Designing a minibinder against TsaE

A proline set in a helix, with leucines on either side, marks this site on TsaE, the tRNA threonylcarbamoyladenosine biosynthesis protein of a Flavobacteriaceae bacterium. Acidic and basic side chains lie around it. The binder is a helical miniprotein of 89 residues. All structures and binding changes here are a computational model's predictions, not observations.

Target sequence: MKSTLILTKEYSLEEIEDLCSLLLPLLLGKKVLFYAPMGAGKTTLIKQLLRNLNIDGNVQSPTFSILNEYYSNEIQDFIYHFDLYRIEKEEELTQIGFEDYLDGNRTVLIEWADRLEVFKPHDALCVEIEINGLNSRVLRLMKLN

Starting binder: QRRRRRSGLSRRERRALEELAAARRLRAAARLFVRHIRRRRGESGSDSEVEELLAAIYEAIDSEEERERFQELLERFMERARREERRRQ

Predicted complex (target, then binder):
């Protein structure tokens, strides 16, 4: 699978807000696939991205615990966050209409994206987070072809 | 295949709304970029960091038409920011 490296940033926990401020112009309207080992802080990063987008509400489906829908006053539109940690088979995603979220033009943040194979979008951005110290991370942003 | 959606919108109407939403997102991206670089001016950032980020944004944008639009929006937001700065001084 081909990809183009867009940027690389080393950061610490103290720098997460500034990192998210830097990333946001790149991510709007994109399908964003997050790849990171357990404990790398991808959930913390996503939460900060949402904070920077001035969220005015959180609607979590009681039936589909993997999906959070947020309304952002910053962009005047919805943002979707999928956490695929508990998905064992991709077919489970059909029940929540996952493909419909990917077919739109809204911002979709997908955590544990390595669970995707058949449903992996071809026009996504990939965020890879690498642990390089106790308080240090390296983020790589790549564009899929 | 032409089918109305549950919202009552035609295919053409849906496409127009999607284009407006895309334009809105591009405008937000330009605004957020300007906000970020203004915050960096009070720190030991460099012009090369701003240039690197701008290049990354252009790479992430899917089409040349959107890149041109982003550049126009960026110039507008930069000029607005400069006017606001002059007003305070």
């Amino acid at each position: 699978m081909k990809s183009t490296l867009i940027l690389t940033k080393e950061y610490s926990l103290e720098e997460i807000e500034d990192l998210c401020s830097l990333l946001l112009p790149l991510l709007l309207g994109k399908k964003v696939l997050f790849y990171a080992p357990m404990g790398a802080g991808k959930t913390t990063l996503i939460k900060q991205l949402l904070r920077n987008l001035n969220i005015d509400g959180n609607v979590q489906s009681p039936t589909f615990s993997i999906l959070n829908e947020y309304y952002s006053n910053e962009i005047q539109d919805f943002i979707y966050h999928f956490d695929l940690y508990r998905i064992e088979k991709e077919e489970e995603l059909t029940q929540i209409g996952f493909e419909d979220y990917l077919d739109g033009n809204r911002t979709v943040l997908i955590e544990w994206a390595d669970r995707l194979e058949v449903f992996k979008p071809h026009d996504a951005l990939c965020v890879e987070i690498e642990i390089n110290g106790l308080n240090s991370r390296v983020l790589r942003l790549m564009k899929l072809n | 295949q032409r089918r109305r959606r549950r919202s009552g919108l035609s295919r053409r109407e849906r496409r127009a709304l999607e284009e407006l939403a895309a334009a809105r997102r591009l405008r937000a991206a330009a605004r957020l970029f300007v906000r970020h670089i203004r915050r960096r001016r009070g720190e030991s950032g460099s012009d090369s960091e701003v240039e690197e980020l701008l290049a990354a944004i252009y790479e992430a944008i899917d089409s040349e038409e959107e890149r041109e639009r982003f550049q126009e929006l960026l110039e507008r937001f930069m000029e607005r920011a400069r006017r606001e700065e002059r007003r305070r001084q």

Each variant is made from the template, meaning the best design so far, and is compared with it. Mutations always refer to the binder.

1. What is the expected effect of F33H on binding? Essentially none is expected, so the template stays. The binder's Phe33, in helix 1, rests against the target's Pro25, and histidine does the same. Either flat ring appears able to cover the proline.

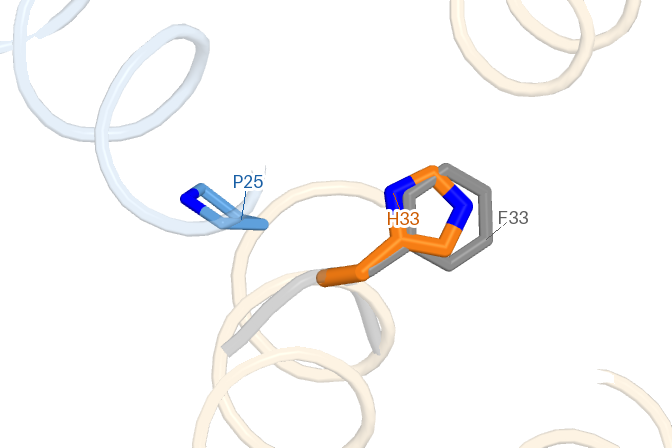
F33H beside the target's Pro25, with the old side chain in gray, the new one in orange and target residues in blue. These views use one predicted model apiece and draw its polar contacts as dashes; the discussion ignores those that don't recur across predictions.

2. How does L53F + D62S change affinity for the target? It probably leaves it about unchanged, and neither mutation is kept. In binder helix 2, Phe53 extends leucine's contact with the target's Leu22 to Leu7 and Leu23. In the following loop, Ser62 gives up aspartate's salt bridge to the target's Lys143. The gain and loss may cancel, or both may matter little.

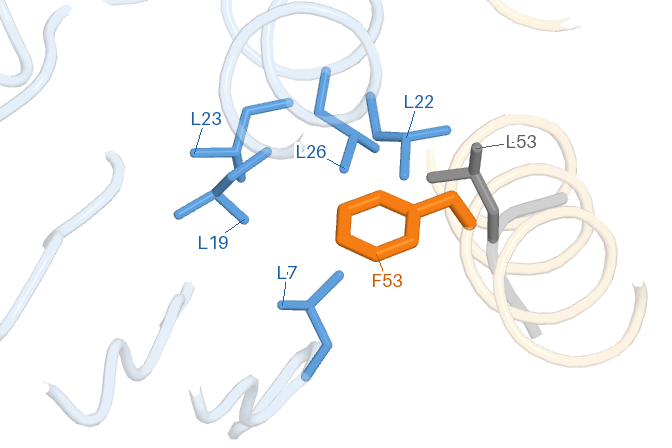
L53F with the target's Leu7, Leu22 and Leu23.

3. Does R6Y favor or disfavor binding? The prediction favors it, and this variant becomes the template. Neither arginine nor tyrosine at this position in the binder's N-terminal loop holds a steady target contact, so the effect seems indirect. The pose shifts: the binder's Arg3, Arg24 and Ala28 gain contacts with the target's Phe78, Gln76 and Glu74 respectively, while its Glu59 and Asp62 release the target's Lys143.

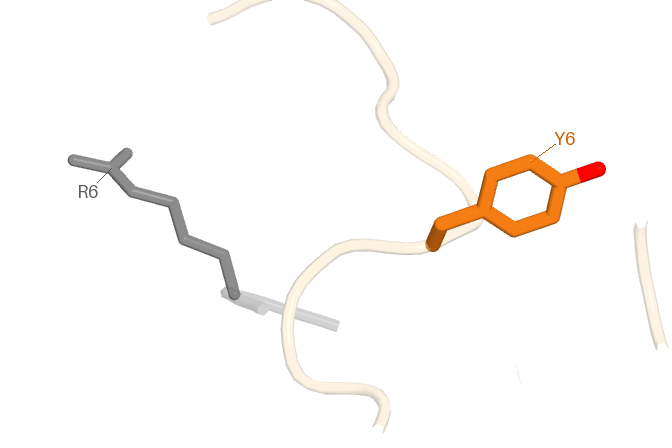
R6Y, with no target residue close enough to draw.

4. Is R25L + F33Y harmful or helpful? Very harmful, according to the model, so it is set aside. The binder's Arg25, in helix 1, lies along the target's Leu28, Gly29 and Asn105 and hydrogen-bonds to the Asn105 backbone. Leucine touches the target's Ile75 and Asn105 but cannot make that bond, and the pose shifts. Tyr33 still covers the target's Pro25, which makes losing arginine the likelier cause, though the pair does not isolate it.

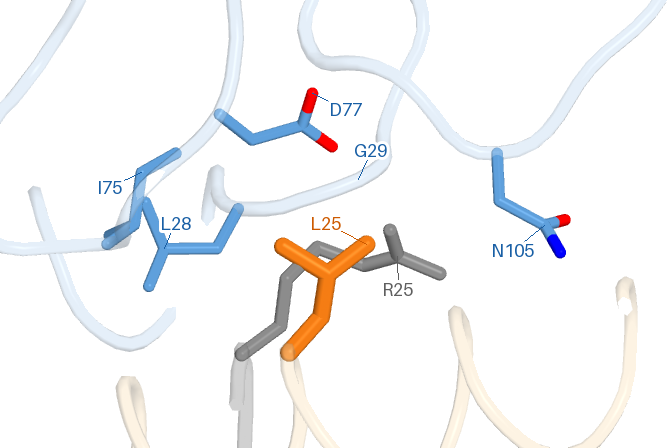
R25L with the target's Leu28, Gly29, Ile75 and Asn105.

5. Would you expect R5V to loosen the binder's hold? Yes, the predicted hold is looser, and the template stays. Neither side chain steadily touches the target from this loop position, so there is no direct explanation. Elsewhere, the binder's Arg3, Arg24 and Ala28 lose the contacts they gained with R6Y, and its Arg67 approaches the like-charged Lys143 of the target.

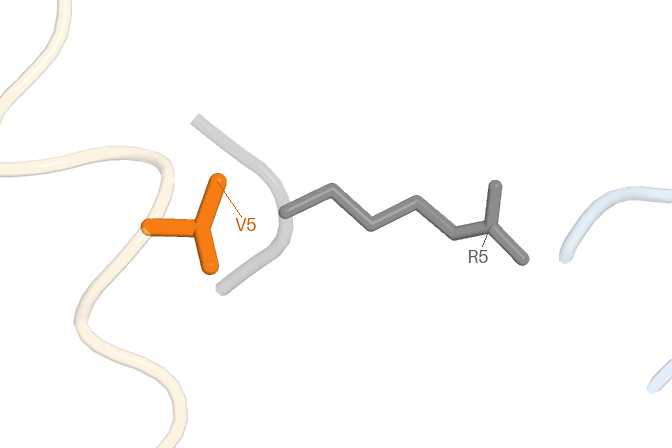
R5V, with no target residue near enough to show.

6. Would the E64P variant outcompete the template? No, it is predicted to lose and is dropped. Position 64, in binder helix 3, has no steady target contact before or after. Proline lacks a backbone NH and restricts the chain, so it may alter how the helices sit. The pose does move, and the binder's His36 loses a hydrogen bond to the backbone of the target's Leu22.

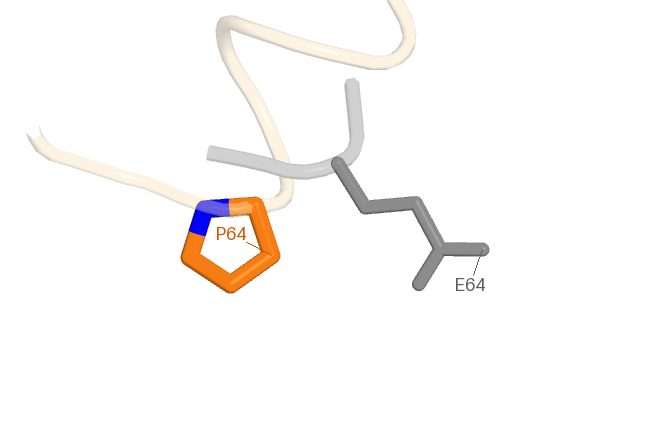
E64P, with no target residue in drawing range.

7. What should A21K do to binding? It is expected to diminish it, so alanine stays. In binder helix 1, Ala21 only grazes the target's Asp77, whereas lysine lies against it and forms a salt bridge. However, the pose shifts and the binder's Arg24 loses its contacts with the target's Gln76. An attractive new charge pair may not repay the rearrangement that comes with it.

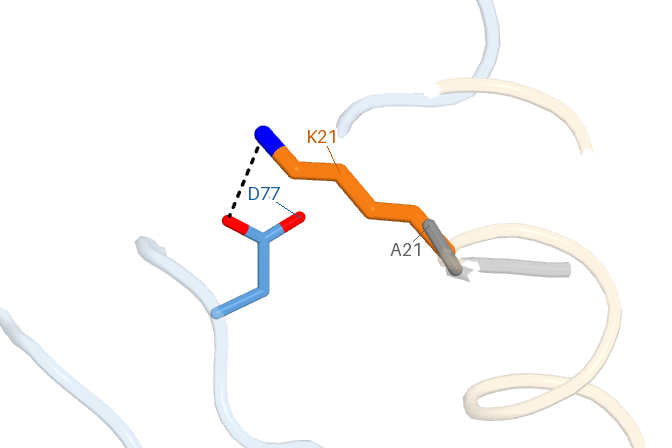
A21K next to the target's Asp77.

8. How does R24S + R31Y affect affinity? It probably lowers it, and the template is unchanged. Both positions are in binder helix 1. Arg24 hydrogen-bonds to the backbone of the target's Gln76, while the short serine merely brushes Ile75. Arg31 makes a salt bridge and a backbone hydrogen bond with the target's Glu74; tyrosine still touches and hydrogen-bonds to it, but has no charge. Either lost arginine could account for the decline.

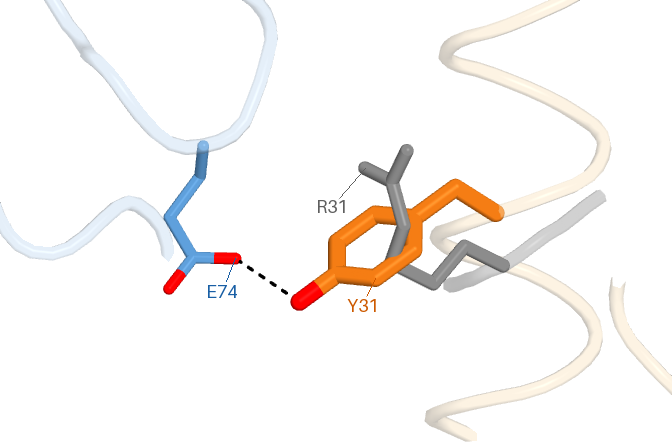
R31Y beside the target's Glu74.

9. Is binding favored or disfavored by R24E + A28Y? It is strongly disfavored in the prediction, and both are discarded. The binder's Glu24 lacks arginine's hydrogen bond to the target's Gln76. One helical turn on, Ala28 fits against the target's Glu74 and Ile75; tyrosine also reaches the target's Leu28 and Leu53 and hydrogen-bonds to its Asn52 backbone. The pose shifts, so the bulky ring may be displacing the helix, although the charge reversal near the target's acidic loop could equally be responsible.

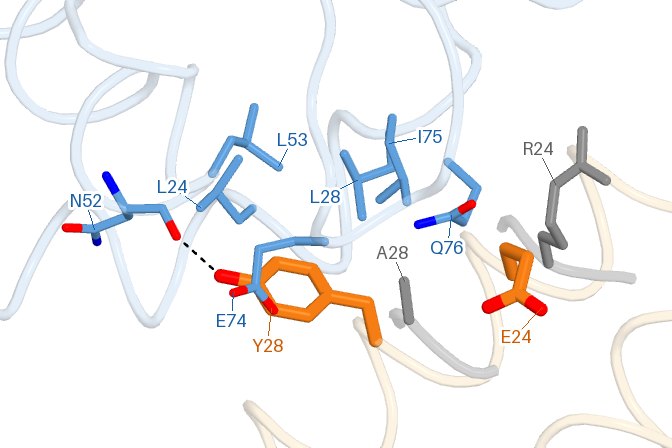
R24E + A28Y with the target's Leu28, Asn52, Leu53, Glu74, Ile75 and Gln76.

10. Does R39F help or harm? It harms predicted binding and is not kept. Arg39, late in binder helix 1, forms salt bridges with the target's Glu17 and Asp18. Phenylalanine makes only glancing contact with Asp18. This acidic patch seems to suit a positive charge better than a hydrophobic ring.

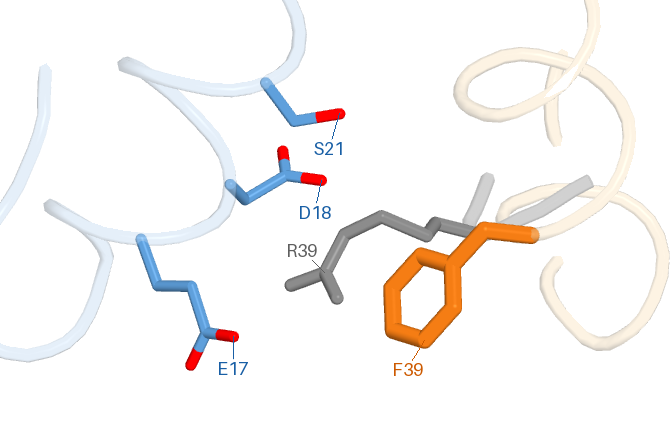
R39F near the target's Glu17, Asp18 and Ser21.

11. Would R39Y loosen the hold on the target? Yes, the modelled hold is far looser, so the binder keeps Arg39. Tyrosine likewise forfeits both salt bridges and scarcely reaches the target's Asp18. Its hydroxyl apparently cannot stand in for the charge. The contacts do not explain why it fares worse than phenylalanine.

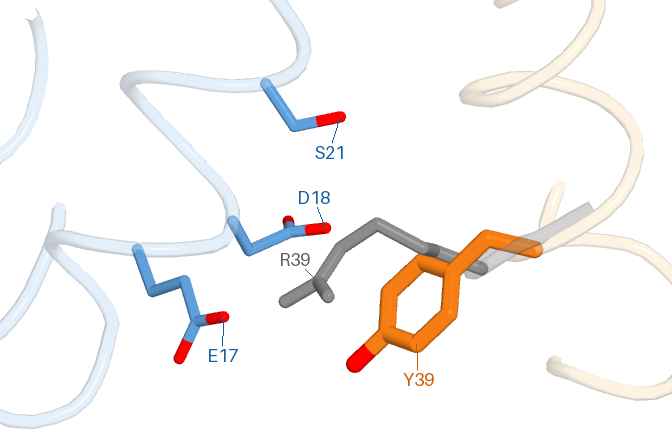
R39Y near the target's Glu17, Asp18 and Ser21.

12. Would the R2Q variant beat the template in competition for the target? Plausibly not; they are predicted to be evenly matched, and the template stands. Neither residue at this position in the binder's N-terminal loop makes a steady contact. The neighboring Arg3 slips off the target's Phe78, which suggests that this contact contributes little.

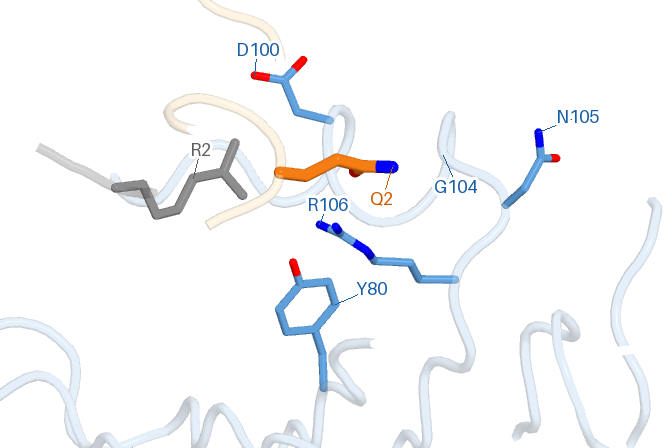
R2Q with the target's Tyr80, Asp100, Asn105 and Arg106.

13. What effect is expected from R5F + H36L? Binding is expected to fall sharply, and the variant is rejected. The binder's Arg5 has no steady contact, but His36, in helix 1, sits on the target's Ser21 and Leu22 and hydrogen-bonds to the serine and the Leu22 backbone. The model cannot place the variant reliably, so its contacts are unknown. Leucine's side chain cannot make those bonds, but replacing Arg5 alone was also unfavorable in variant 5, so both mutations may contribute.

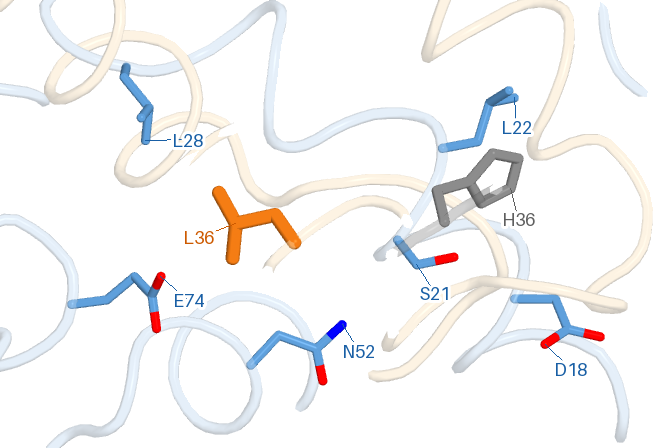
H36L with the target's Asp18, Ser21 and Leu22.

14. What does L32K + I57M do to affinity? It probably lowers it greatly, and the template stays. The binder's Leu32, in helix 1, contacts the target's Pro25 and Glu74, while Ile57, in helix 2, covers the target's Pro25 and Leu26. No dependable pose emerges for the variant. A charge against the proline's nonpolar surface is a plausible cause, but the more flexible methionine cannot be ruled out.

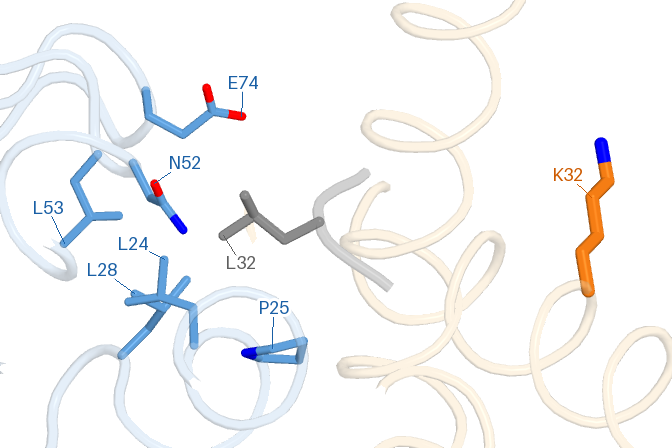
L32K with the target's Leu24, Pro25, Leu28 and Glu74.

15. Does R35E + H36F work for or against binding? Heavily against it, in the model, so neither is carried forward. In binder helix 1, Arg35 forms a salt bridge with the target's Glu74, whereas glutamate shares that residue's charge and makes no steady contact. Phe36 still lies on the target's Ser21 and Leu22 but lacks histidine's hydrogen bonds. Polar interactions are lost at both positions, and their shares cannot be separated.

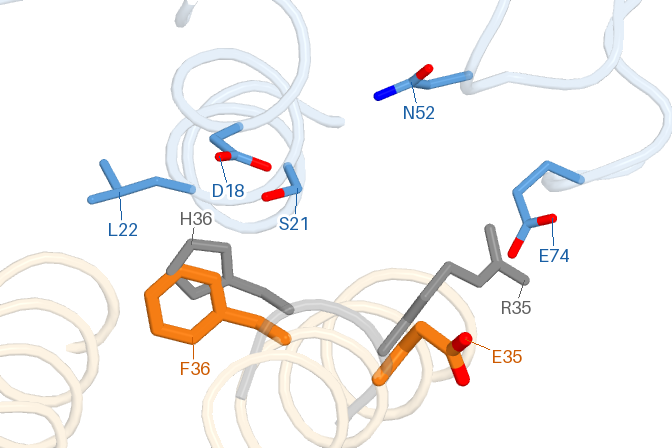
R35E + H36F with the target's Ser21, Leu22 and Glu74.

16. Is L32I + A60L harmful or helpful? Helpful, according to the model, and this variant becomes the template. The binder's Ile32 keeps leucine's contacts with the target's Pro25 and Glu74 and adds Ser21 and Leu24. In helix 2, Ala60 hardly reaches the target's Lys30, while Leu60 nestles against its Ile6, Leu26, Leu125 and Lys143 and makes a backbone hydrogen bond to Lys30. Fuller nonpolar packing probably explains the gain, even as the binder's Arg39 releases the target's Glu17, but neither mutation is tested alone.

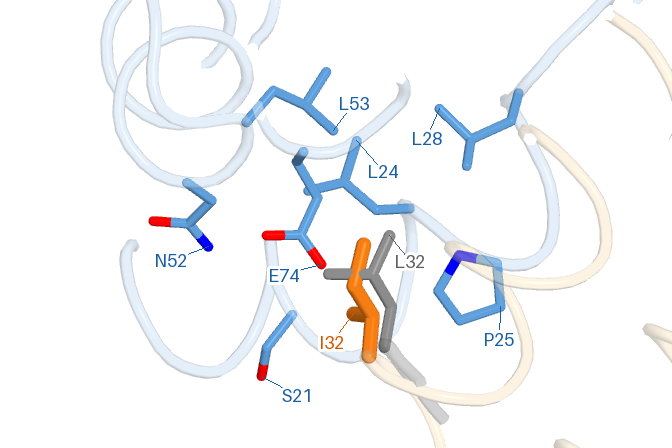
L32I with the target's Ser21, Leu24, Pro25 and Glu74.

17. Should H36N + L60K loosen the binder's grip? Yes, it is predicted to, and the template is retained. The binder's Asn36 touches the target's Ser21 but loses histidine's hydrogen bond to it and the contact with Leu22. Lys60 leaves the target's Ile6, Leu125 and Lys143, lying on Leu26 and Lys30 and hydrogen-bonding to the backbone of Pro25 and Leu28. The new bonds seem not to make up for what the two positions lose.

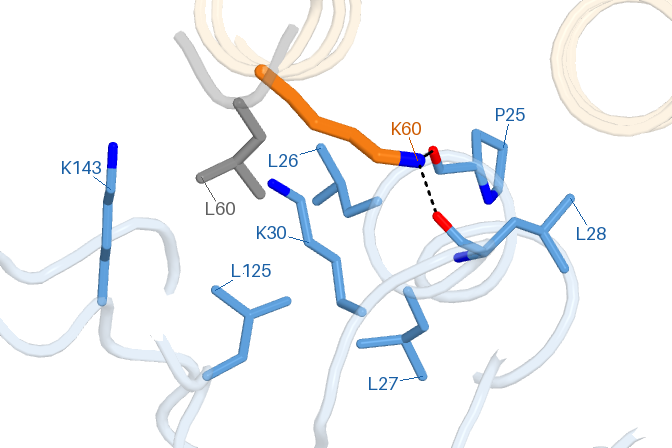
L60K with the target's Pro25, Leu26, Leu28, Lys30, Leu125 and Lys143.

18. Would the R14G + R25Y variant outcompete the template? No, it would probably lose, and it is not adopted. In binder helix 1, Arg14 just skims the target's Asp103; glycine makes no steady contact and tends to destabilize helices. In this template, Arg25 has a salt bridge to the target's Asp77 as well as its bond to the Asn105 backbone. Tyrosine packs broadly and hydrogen-bonds to Asp77, but makes neither of those links. The cost could come from either position.

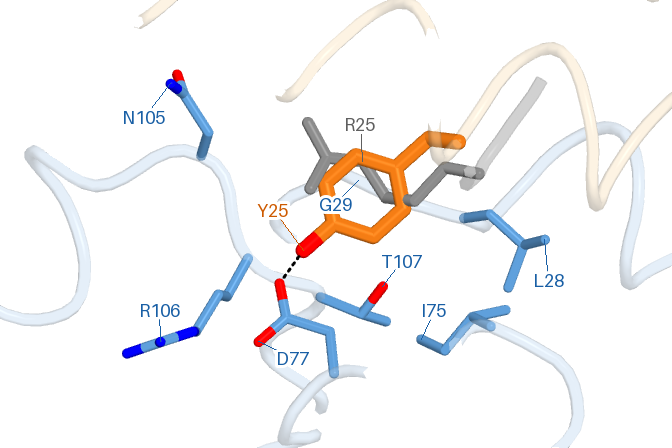
R25Y with the target's Gly29, Ile75, Asp77, Asn105 and Arg106.

19. What is R3L expected to do to binding? No real change is expected, so the template stays. The binder's Arg3, in the N-terminal loop, now rests on the target's Tyr101 and makes a backbone hydrogen bond to its Arg106. Leucine loses the packing but keeps the bond, which needs no particular side chain.

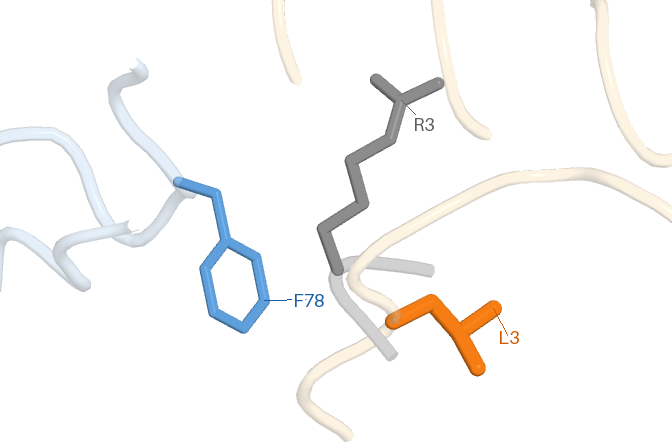
R3L with the target's Phe78.

The best design overall is variant 16, which carries R6Y + L32I + A60L. It is predicted to bind far better than the starting design, and its modelled interface is a confident one.

Final binder: QRRRRYSGLSRRERRALEELAAARRLRAAARIFVRHIRRRRGESGSDSEVEELLAAIYELIDSEEERERFQELLERFMERARREERRRQ

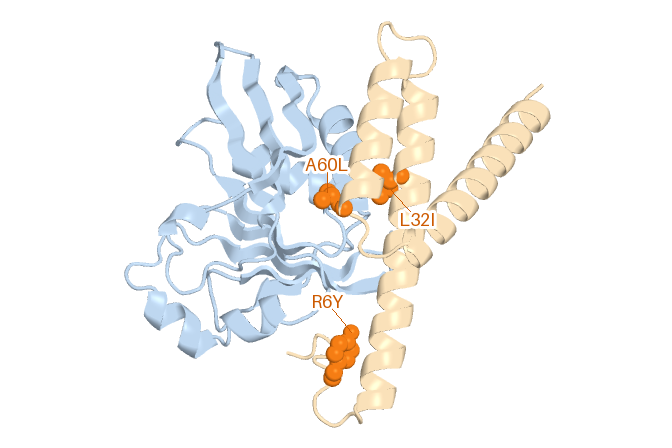
The final complex, with the target in pale blue, the binder in pale orange and side chains that differ from the start as orange spheres.

What does this target want from a binder? The predictions favor a nonpolar center over the target's Leu22, Pro25 and Leu26, supplied by the binder's Ala29, Ile32, Phe33, Leu53, Ala56 and Ile57. Leu60 extends it toward the target's Ile6 and Leu125. Histidine serves about as well at binder position 33, while variants with lysine at 32 or 60 fare worse.

Around that center, the predictions favor positive charge facing the target's acids: the binder's Arg25 at Asp77, Arg31 and Arg35 at Glu74, and Arg39 and Arg40 at Asp18. Binder position 36 appears to need a side chain that both packs and hydrogen-bonds, as histidine does at the target's Ser21 and Leu22. Among these positions, only 39 is tested alone, so the other preferences are less certain.

The predictions argue against aromatic rings at binder position 39, lysine at 21 and proline at 64, and more tentatively against bulk at 28 or glutamate at 24 and 35. In the binder's N-terminal loop, they tolerate the changes tried at positions 2 and 3 but favor Arg5, which hydrogen-bonds to the target's Tyr101 in the final model, and Tyr6, which makes no steady contact at all.